Biochemist: The target is an RNA-binding protein from bacteria, and the binder is a nanobody, numbered sequentially along its chain.
Target sequence: MNECDMRVGSIVLSTQGRDKGNYFLVVAVEKGFVYLADGGMRKLSQPKKKNVRHVSDSGKVVDAIAVKLLAKQKVFDSEVKSALRQFQQESGE
Starting nanobody: DVQLVESGGGVVQPGGSLRLSCVASGYSLSIYDVGWYRQAPGKEREKVAHISDDGSTDYADSAKGRFTISRDESKNTVYLQMNSLRPEDTAAYYCRADWWVVAEDYWGQGTLVTVSS

Backbone model:
């Protein structure tokens, strides 16, 4: 399985640490690491750096937020929080 | 909080060179737009050099041809190589990281550069 499809705007699941089992949005990437926020406890102003081996790609990309991030436009914590809530509702079956 | 620490300032004679360093704690500078700014006594702070997160660079006219901004991701450091220094380059030099996602920026404490005989 390709674990390296994660990109800006991807929803990922944390698989290690205190936030294991929580979903996050990827706000930035670098080699071997992703930067995560959820718009709640983990705000966009203080994204968490995690090793890519400690997250699992959900396969979902939030296009509206990804476009804003790539265009270097401001993103609100409420947008991230809403996108994650919607994703979890849609995948709760 | 993000902390930026500048170093490498000092006293140098005209024509000399200095290399400034900006190191971030806890975050990779590669995800930010990073710039060097300077402020001489009695003057406004002005941009000197800028490196985008994609690696593209930009310089103030006063710096072109003499200063080079670069990034070393392995050391989480952005450099300003200053050559052919002049007395008018005397200033406090500051590193700025721009986190556009929330329209916030972060500044270091500055490092002093003095160019005099």
């Amino acid at each position: 399985m390709n674990e390296c499809d994660m990109r800006v705007g991807s929803i990922v699941l944390s698989t290690q640490g205190r936030d294991k089992g929580n979903y996050f949005l990827v706000v930035a990437v670098e080699k071997g690491f992703v930067y995560l926020a959820d718009g709640g406890m983990r705000k966009l102003s203080q994204p968490k750096k995690k090793n890519v081996r400690h997250v699992s790609d959900s396969g979902k990309v939030v296009d509206a937020i990804a476009v804003k991030l790539l265009a270097k436009q401001k993103v609100f914590d409420s947008e991230v929080k809403s996108a994650l809530r919607q994703f979890q509702q849609e995948s709760g079956e | 909080d993000v902390q930026l620490v500048e170093s490498g300032g000092g006293v140098v004679q005209p024509g000399g060179s200095l290399r400034l360093s900006c190191v971030a704690s806890g975050y990779s500078l590669s995800i930010y737009d990073v710039g060097w700014y300077r402020q001489a006594p009695g003057k406004e702070r002005e941009k000197v050099a800028h490196i985008s997160d994609d690696g593209s660079t930009d310089y103030a006219d006063s710096a072109k041809g003499r200063f080079t901004i670069s990034r070393d991701e392995s050391k989480n450091t952005v450099y300003l190589q200053m050559n052919s220094l002049r007395p008018e380059d005397t200033a406090a030099y500051y590193c700025r990281a721009d986190w556009w996602v929330v329209a916030e920026d972060y500044w270091g404490q500055g490092t002093l550069v003095t160019v005099s005989s």
Both the structures and the effects on binding are computed, and no experiment has yet tested them.

Biochemist: The first trial is W100N, in CDR3. In the starting design, W100 packs against the target's K72, a loop residue. What happens with asparagine there?

Structural biologist: Predicted binding is weaker, so the starting design remains the parent. The model finds no reliable placement for the N100 variant. A likely reason is size: asparagine offers much less surface than tryptophan to lay against the lysine.

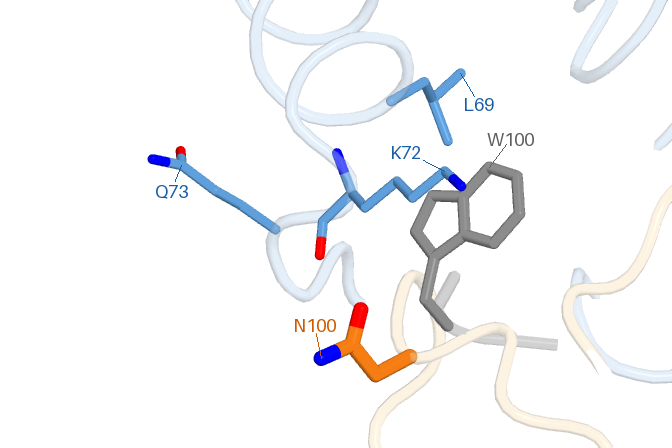
Close-up of W100N, old side chain gray and new one orange, with target residues L69, K72 and Q73 in blue. The close-ups each come from a single predicted structure, whose polar contacts are dashed; some don't hold up in repeat predictions, and the text doesn't count them.

Biochemist: Next is E104G, further along CDR3. E104 makes only marginal contact with the target's S45. Does removing the side chain matter?

Structural biologist: Predicted affinity decreases, and the parent is unchanged. No dependable pose emerges with G104. So slight a contact doesn't explain the loss; the extra backbone freedom that glycine brings may contribute.

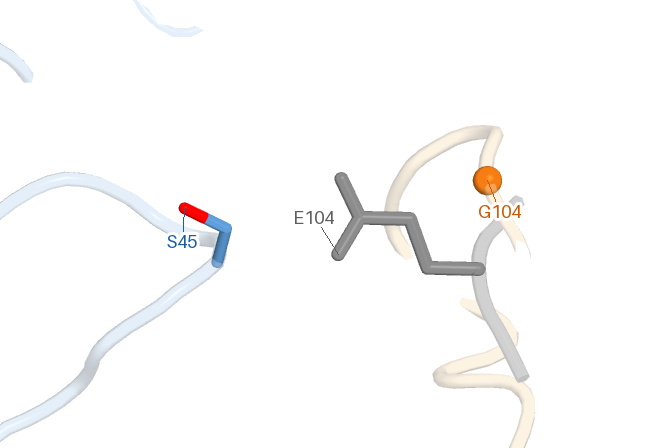
Close-up of E104G, with target residue S45 drawn.

Biochemist: Then V102T, also in CDR3. V102 packs on L44 and S45, in a loop of the target. Threonine is close to valine in size but carries a hydroxyl.

Structural biologist: Predicted binding is about the same, and the parent keeps V102. T102 packs on the same two residues, L44 and S45. The similar size of the two side chains probably accounts for that.

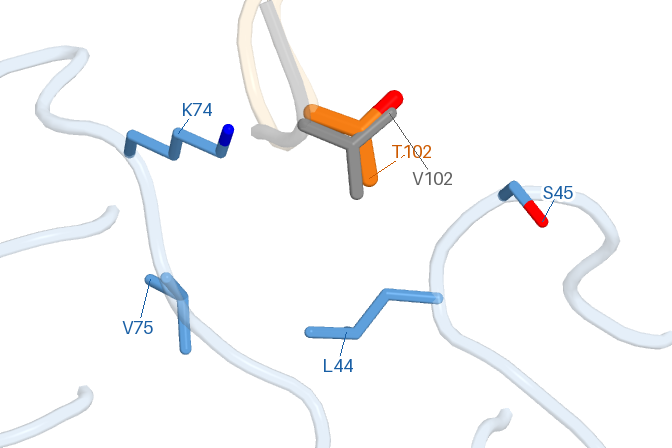
Close-up of V102T, with target residues L44, S45, K74 and V75 drawn.

Biochemist: Now CDR1, with S28A. The S28 side chain hydrogen-bonds to the target's E30, and its backbone hydrogen-bonds to Y35, both on strands. What does alanine do?

Structural biologist: Predicted binding is far stronger, and S28A joins the parent. A28 packs on E30 instead of hydrogen-bonding to it, while the backbone hydrogen bond to Y35 stays. Perhaps the serine hydroxyl costs more to bury here than its hydrogen bond repays.

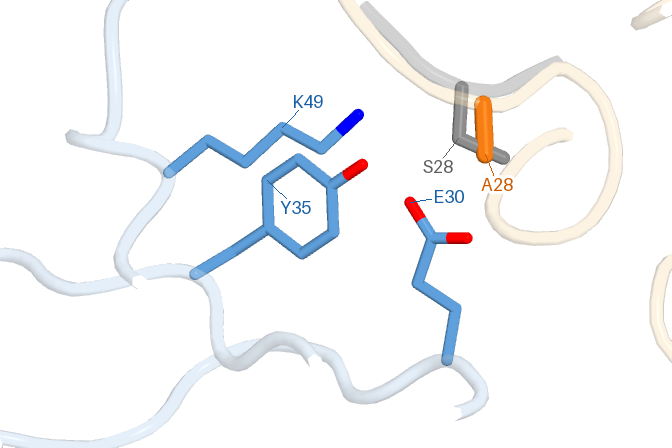
Close-up of S28A, with target residues E30, Y35 and K49 drawn.

Biochemist: With A28 in the parent, the next edit is D105Y, late in CDR3. D105 has no steady contact with the target. Can a tyrosine there change anything?

Structural biologist: Predicted affinity increases, and D105Y is carried forward beside S28A. Yet Y105 has no steady target contact either, so the contacts don't explain the gain. Any effect is presumably indirect, perhaps through the loss of a negative charge.

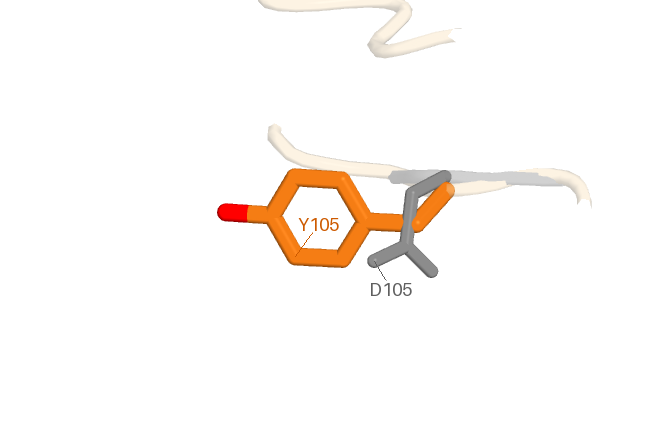
Close-up of D105Y, with no target residue near enough to be drawn.

Biochemist: The neighboring residue is edited next: Y106T. Y106 only grazes the target's S45. How does the smaller threonine fare?

Structural biologist: Predicted binding is essentially level, so the parent keeps Y106. T106 has no steady contact, although W99 now also packs on P47. With so little touching the target at 106 to begin with, this swap probably gives up little.

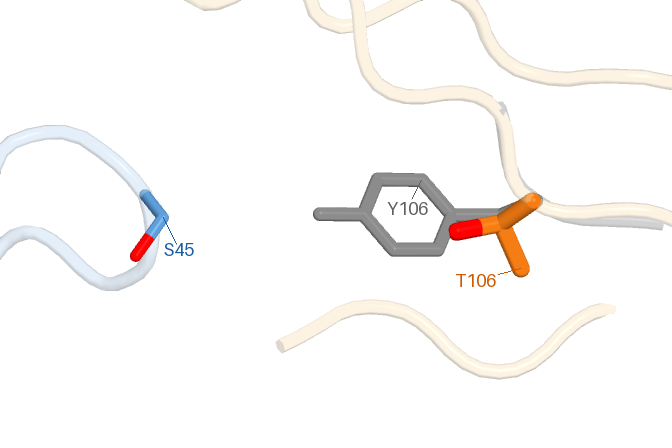
Close-up of Y106T, with target residue S45 drawn.

Biochemist: Back in CDR1, the edit is Y27F. In this parent, Y27 packs on the target's Y35 and P47, and its side chain hydrogen-bonds to the backbone of P47. Phenylalanine keeps the ring and drops the hydroxyl.

Structural biologist: Predicted binding is far weaker; Y27 stays in the parent. F27 has no steady target contact, and A28 loses both its packing on E30 and its backbone hydrogen bond to Y35. W100 no longer packs on L69, though S30 gains a hydrogen bond to E30. The missing hydroxyl, and with it the bond to P47, is the likely cause.

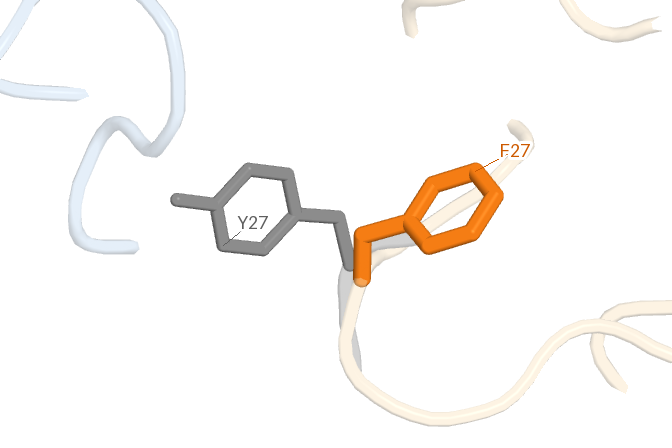
Close-up of Y27F, the old binder laid onto the new pose, with no target residue near enough to be drawn.

Biochemist: Next, W100D. In the current parent, W100 packs on L69, a helix residue of the target, as well as on K72. Aspartate would put a negative charge beside that lysine.

Structural biologist: Predicted affinity decreases sharply, and the parent still has W100. The charge does find its partner: D100 forms a salt bridge with K72 and packs on it, and W99 gains packing on P47. Against that, the contact with L69 goes and A28 stops packing on E30. These changes don't clearly explain so large a drop, but they show that an added salt bridge need not improve the prediction.

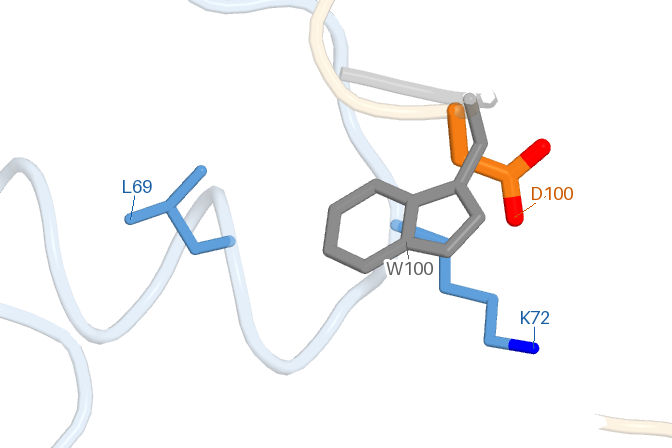
Close-up of W100D, with target residues L69 and K72 drawn.

Biochemist: One position earlier is W99Y. W99 packs on the target's V27, a strand residue, and its side chain hydrogen-bonds to the backbone of L44. Is tyrosine a fair substitute?

Structural biologist: Predicted binding is weaker, so W99 stays. Y99 keeps the hydrogen bond to the L44 backbone and packs on S45 and P47, but it loses V27, and A28 loses its packing on E30. Tyrosine's smaller, more polar side chain probably covers the nonpolar surface less well.

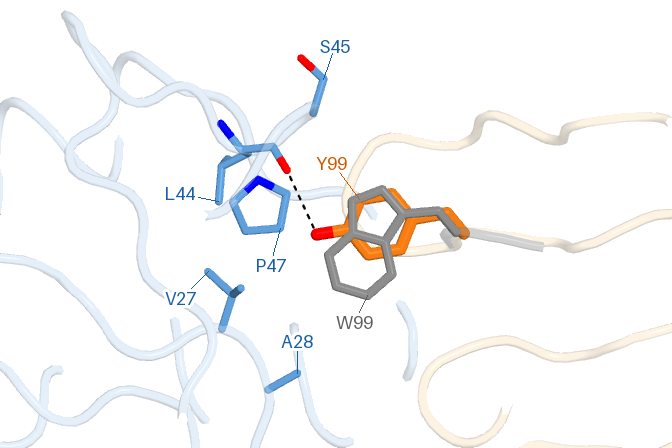
Close-up of W99Y, with target residues V27, A28, L44, S45 and P47 drawn.

Biochemist: W100N comes up once more, now on a parent carrying S28A and D105Y. W100 packs on L69 and K72 here. Does the new background alter the result?

Structural biologist: It does: predicted affinity increases, and W100N joins the other two edits in the parent. N100 still packs on K72 but not on L69, while W99 gains packing on P47. That extra contact for W99 may help, though W100D gains it too and fares badly. Asparagine differs from aspartate in being neutral, which may suit this site better. No trial shows whether S28A, D105Y or the pair makes the edit acceptable.

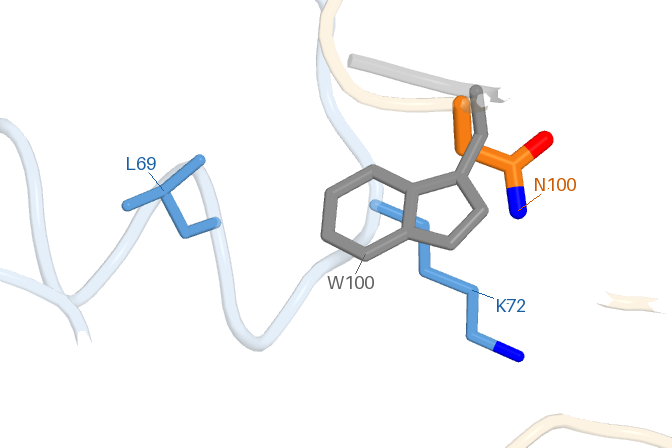
Close-up of W100N in the later parent, with target residues L69 and K72 drawn.

Biochemist: On this parent, the edit is V102Y. V102 packs on L44 and S45, as it did at the start. What does a large aromatic do there?

Structural biologist: Predicted binding is far weaker, and V102 is retained. The model gives no trustworthy placement for Y102. Size is the likely problem, since threonine, close to valine in bulk, was tolerated here.

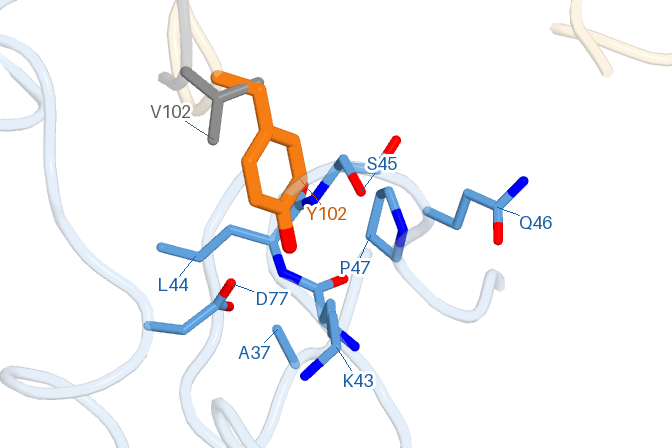
Close-up of V102Y, the variant laid onto the earlier design's pose, with target residues A37, K43, L44, S45, Q46, P47 and D77 drawn.

Biochemist: A28S puts serine back in CDR1. A28 packs on E30 and makes a backbone hydrogen bond to Y35. Does the preference at this position hold now that other residues have changed?

Structural biologist: Predicted affinity decreases, so A28 stays. S28 regains its hydrogen bond to E30 and keeps the backbone bond to Y35. As before, the extra hydrogen bond doesn't bring stronger predicted binding, which fits a cost for burying the hydroxyl.

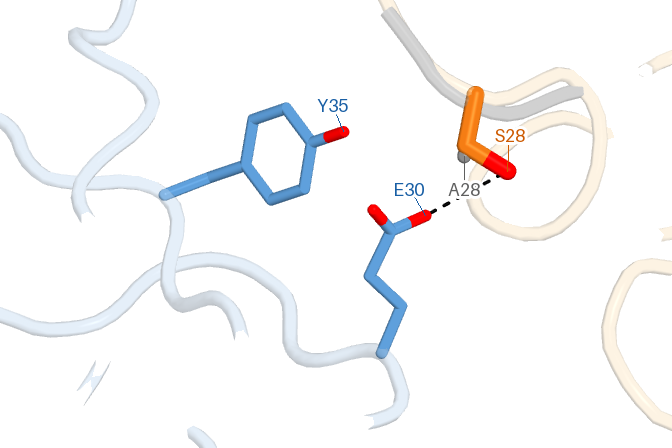
Close-up of A28S, with target residues E30 and Y35 drawn.

Biochemist: Now Y27R. Y27 packs on Y35 and P47 and hydrogen-bonds through its side chain to the P47 backbone. Arginine is long and can also form hydrogen bonds.

Structural biologist: Predicted binding is much weaker, and the parent keeps Y27. R27 holds the hydrogen bond to the P47 backbone and packs on P47 and Q46, but it leaves Y35, and A28 loses its backbone bond to Y35. The hydrogen bond alone seems insufficient; the aromatic ring probably matters as well.

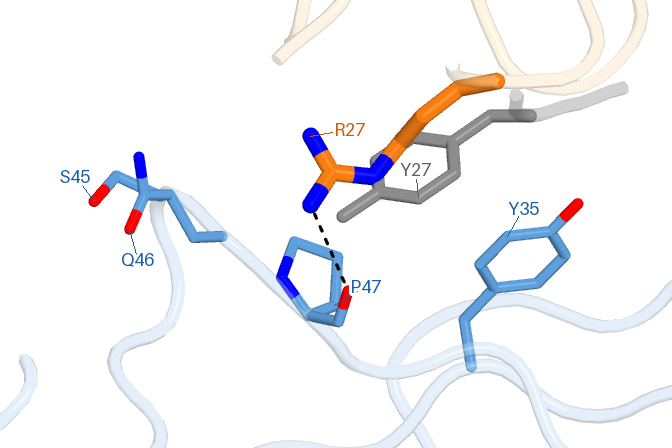
Close-up of Y27R, with target residues Y35, S45, Q46 and P47 drawn.

Biochemist: Then A28T, at the alanine that packs on E30 and bonds through its backbone to Y35. Threonine adds both bulk and a hydroxyl.

Structural biologist: Predicted affinity drops by a large margin; A28 remains. T28 gets no reliable pose. Its greater size and polarity are both plausible reasons, and the trial can't separate them.

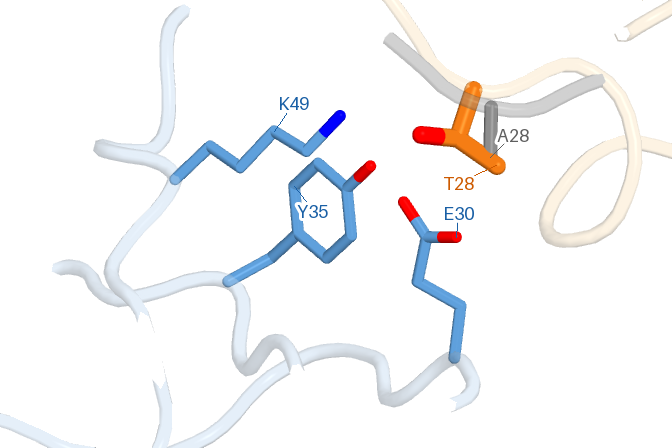
Close-up of A28T, the variant laid onto the earlier design's pose, with target residues E30, Y35 and K49 drawn.

Biochemist: W99D returns to CDR3. In this parent, W99 packs on V27, A28 and P47 of the target and hydrogen-bonds to the L44 backbone. What does aspartate do in its place?

Structural biologist: Predicted binding is far weaker, and W99 is kept. No confident placement of D99 comes out of the modeling. A small, charged side chain is a poor match for the largely nonpolar surface that tryptophan covers.

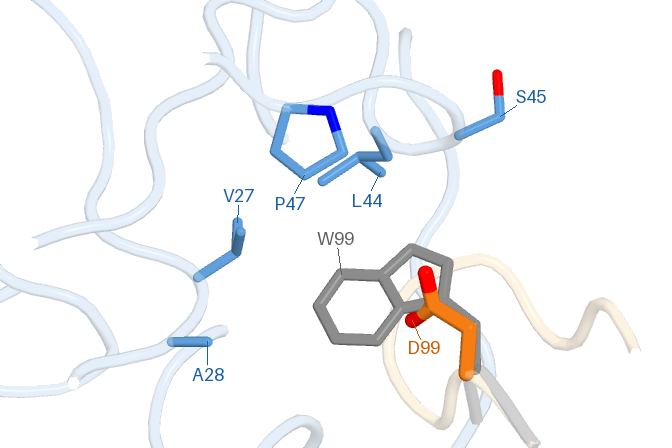
Close-up of W99D, the variant laid onto the earlier design's pose, with target residues V27, A28, L44, S45 and P47 drawn.

Biochemist: Y106N is next. Y106 has only a marginal contact with S45. Does asparagine behave as threonine did?

Structural biologist: No, predicted affinity falls steeply, and Y106 stays. The modeled position of N106 is unreliable. The contacts don't explain this, and because threonine was tried before W100N entered the parent, the two results aren't directly comparable.

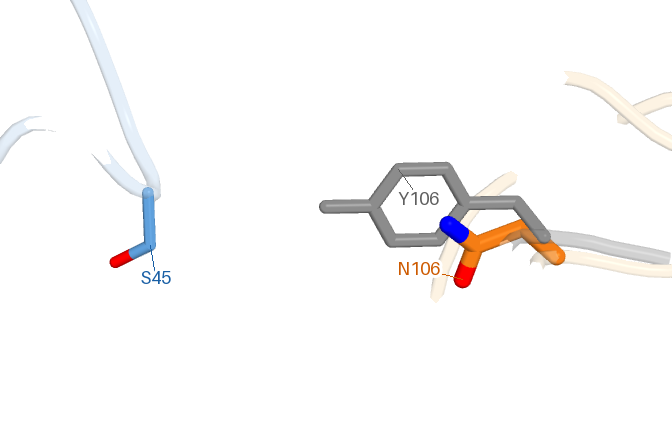
Close-up of Y106N, the variant laid onto the earlier design's pose, with target residue S45 drawn.

Biochemist: In CDR1, D33N. D33 forms a salt bridge with the target's K72. Asparagine is nearly the same size but neutral.

Structural biologist: Predicted binding is far weaker, so D33 stays in the parent. N33 has no dependable pose. With size almost unchanged, losing the negative charge opposite K72 is the probable reason.

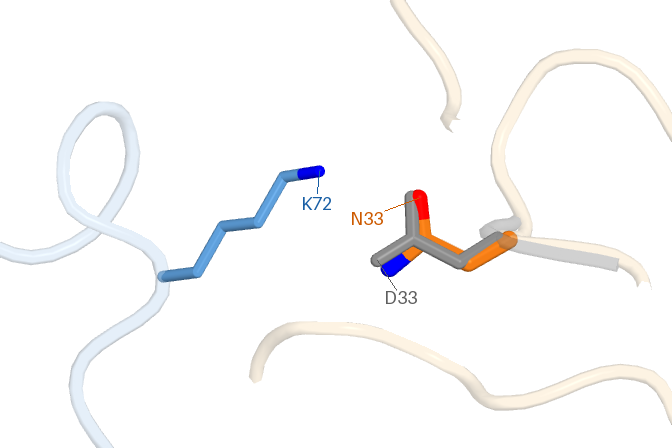
Close-up of D33N, the variant laid onto the earlier design's pose, with target residue K72 drawn.

Biochemist: And Y27M? Y27 still packs on Y35 and P47 and hydrogen-bonds to the P47 backbone. Methionine is nonpolar and flexible.

Structural biologist: Predicted affinity decreases greatly, and Y27 is kept. The model can't place M27 with confidence. Methionine has neither the aromatic ring nor the hydroxyl, in line with the phenylalanine and arginine results.

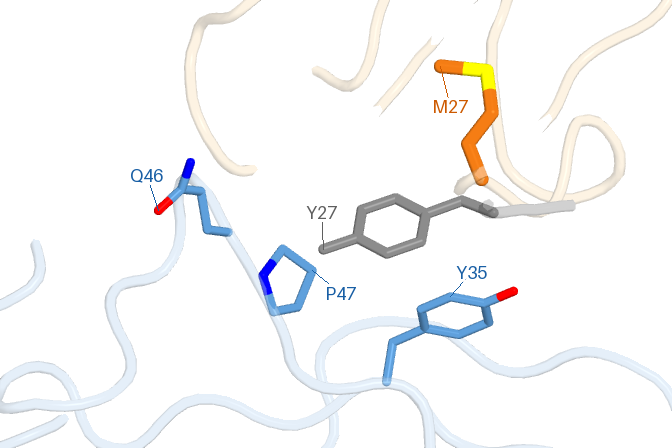
Close-up of Y27M, the variant laid onto the earlier design's pose, with target residues Y35, Q46 and P47 drawn.

Biochemist: Which design stands as the overall best?

Structural biologist: The parent carrying S28A, D105Y and W100N. Its predicted binding is far stronger than the starting design's, and its modeled interface is confident.
Final nanobody: DVQLVESGGGVVQPGGSLRLSCVASGYALSIYDVGWYRQAPGKEREKVAHISDDGSTDYADSAKGRFTISRDESKNTVYLQMNSLRPEDTAAYYCRADWNVVAEYYWGQGTLVTVSS

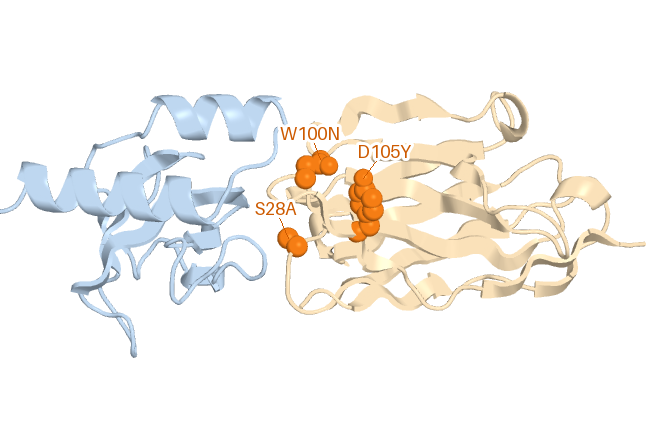
The whole final complex, target pale blue and binder pale orange, with the side chains that differ from the start as orange spheres.

Biochemist: So what does this target want from a binder?

Structural biologist: In CDR1, the predictions favor tyrosine at 27, with both its ring and its hydroxyl, against Y35 and P47. They favor small, nonpolar alanine at 28, beside E30; serine and threonine both do worse. At 33 they favor a negative charge facing K72.

In CDR3, they favor tryptophan at 99, over V27, A28 and P47, and a side chain of modest size at 102, against L44 and S45.

Biochemist: And the less certain positions?

Structural biologist: Asparagine at 100 is favored only in the background with S28A and D105Y, and aspartate there is disfavored despite its salt bridge. Tyrosine at 105 helps without a visible contact. Position 106 is unresolved, and glycine at 104 is best avoided. I31, S52, D53 and V101 also make contacts, but they were never varied, so their importance is untested even in the model.

The broad lesson is to avoid judging an edit by its new polar contact alone: here, an added hydrogen bond or salt bridge sometimes comes with weaker predicted binding.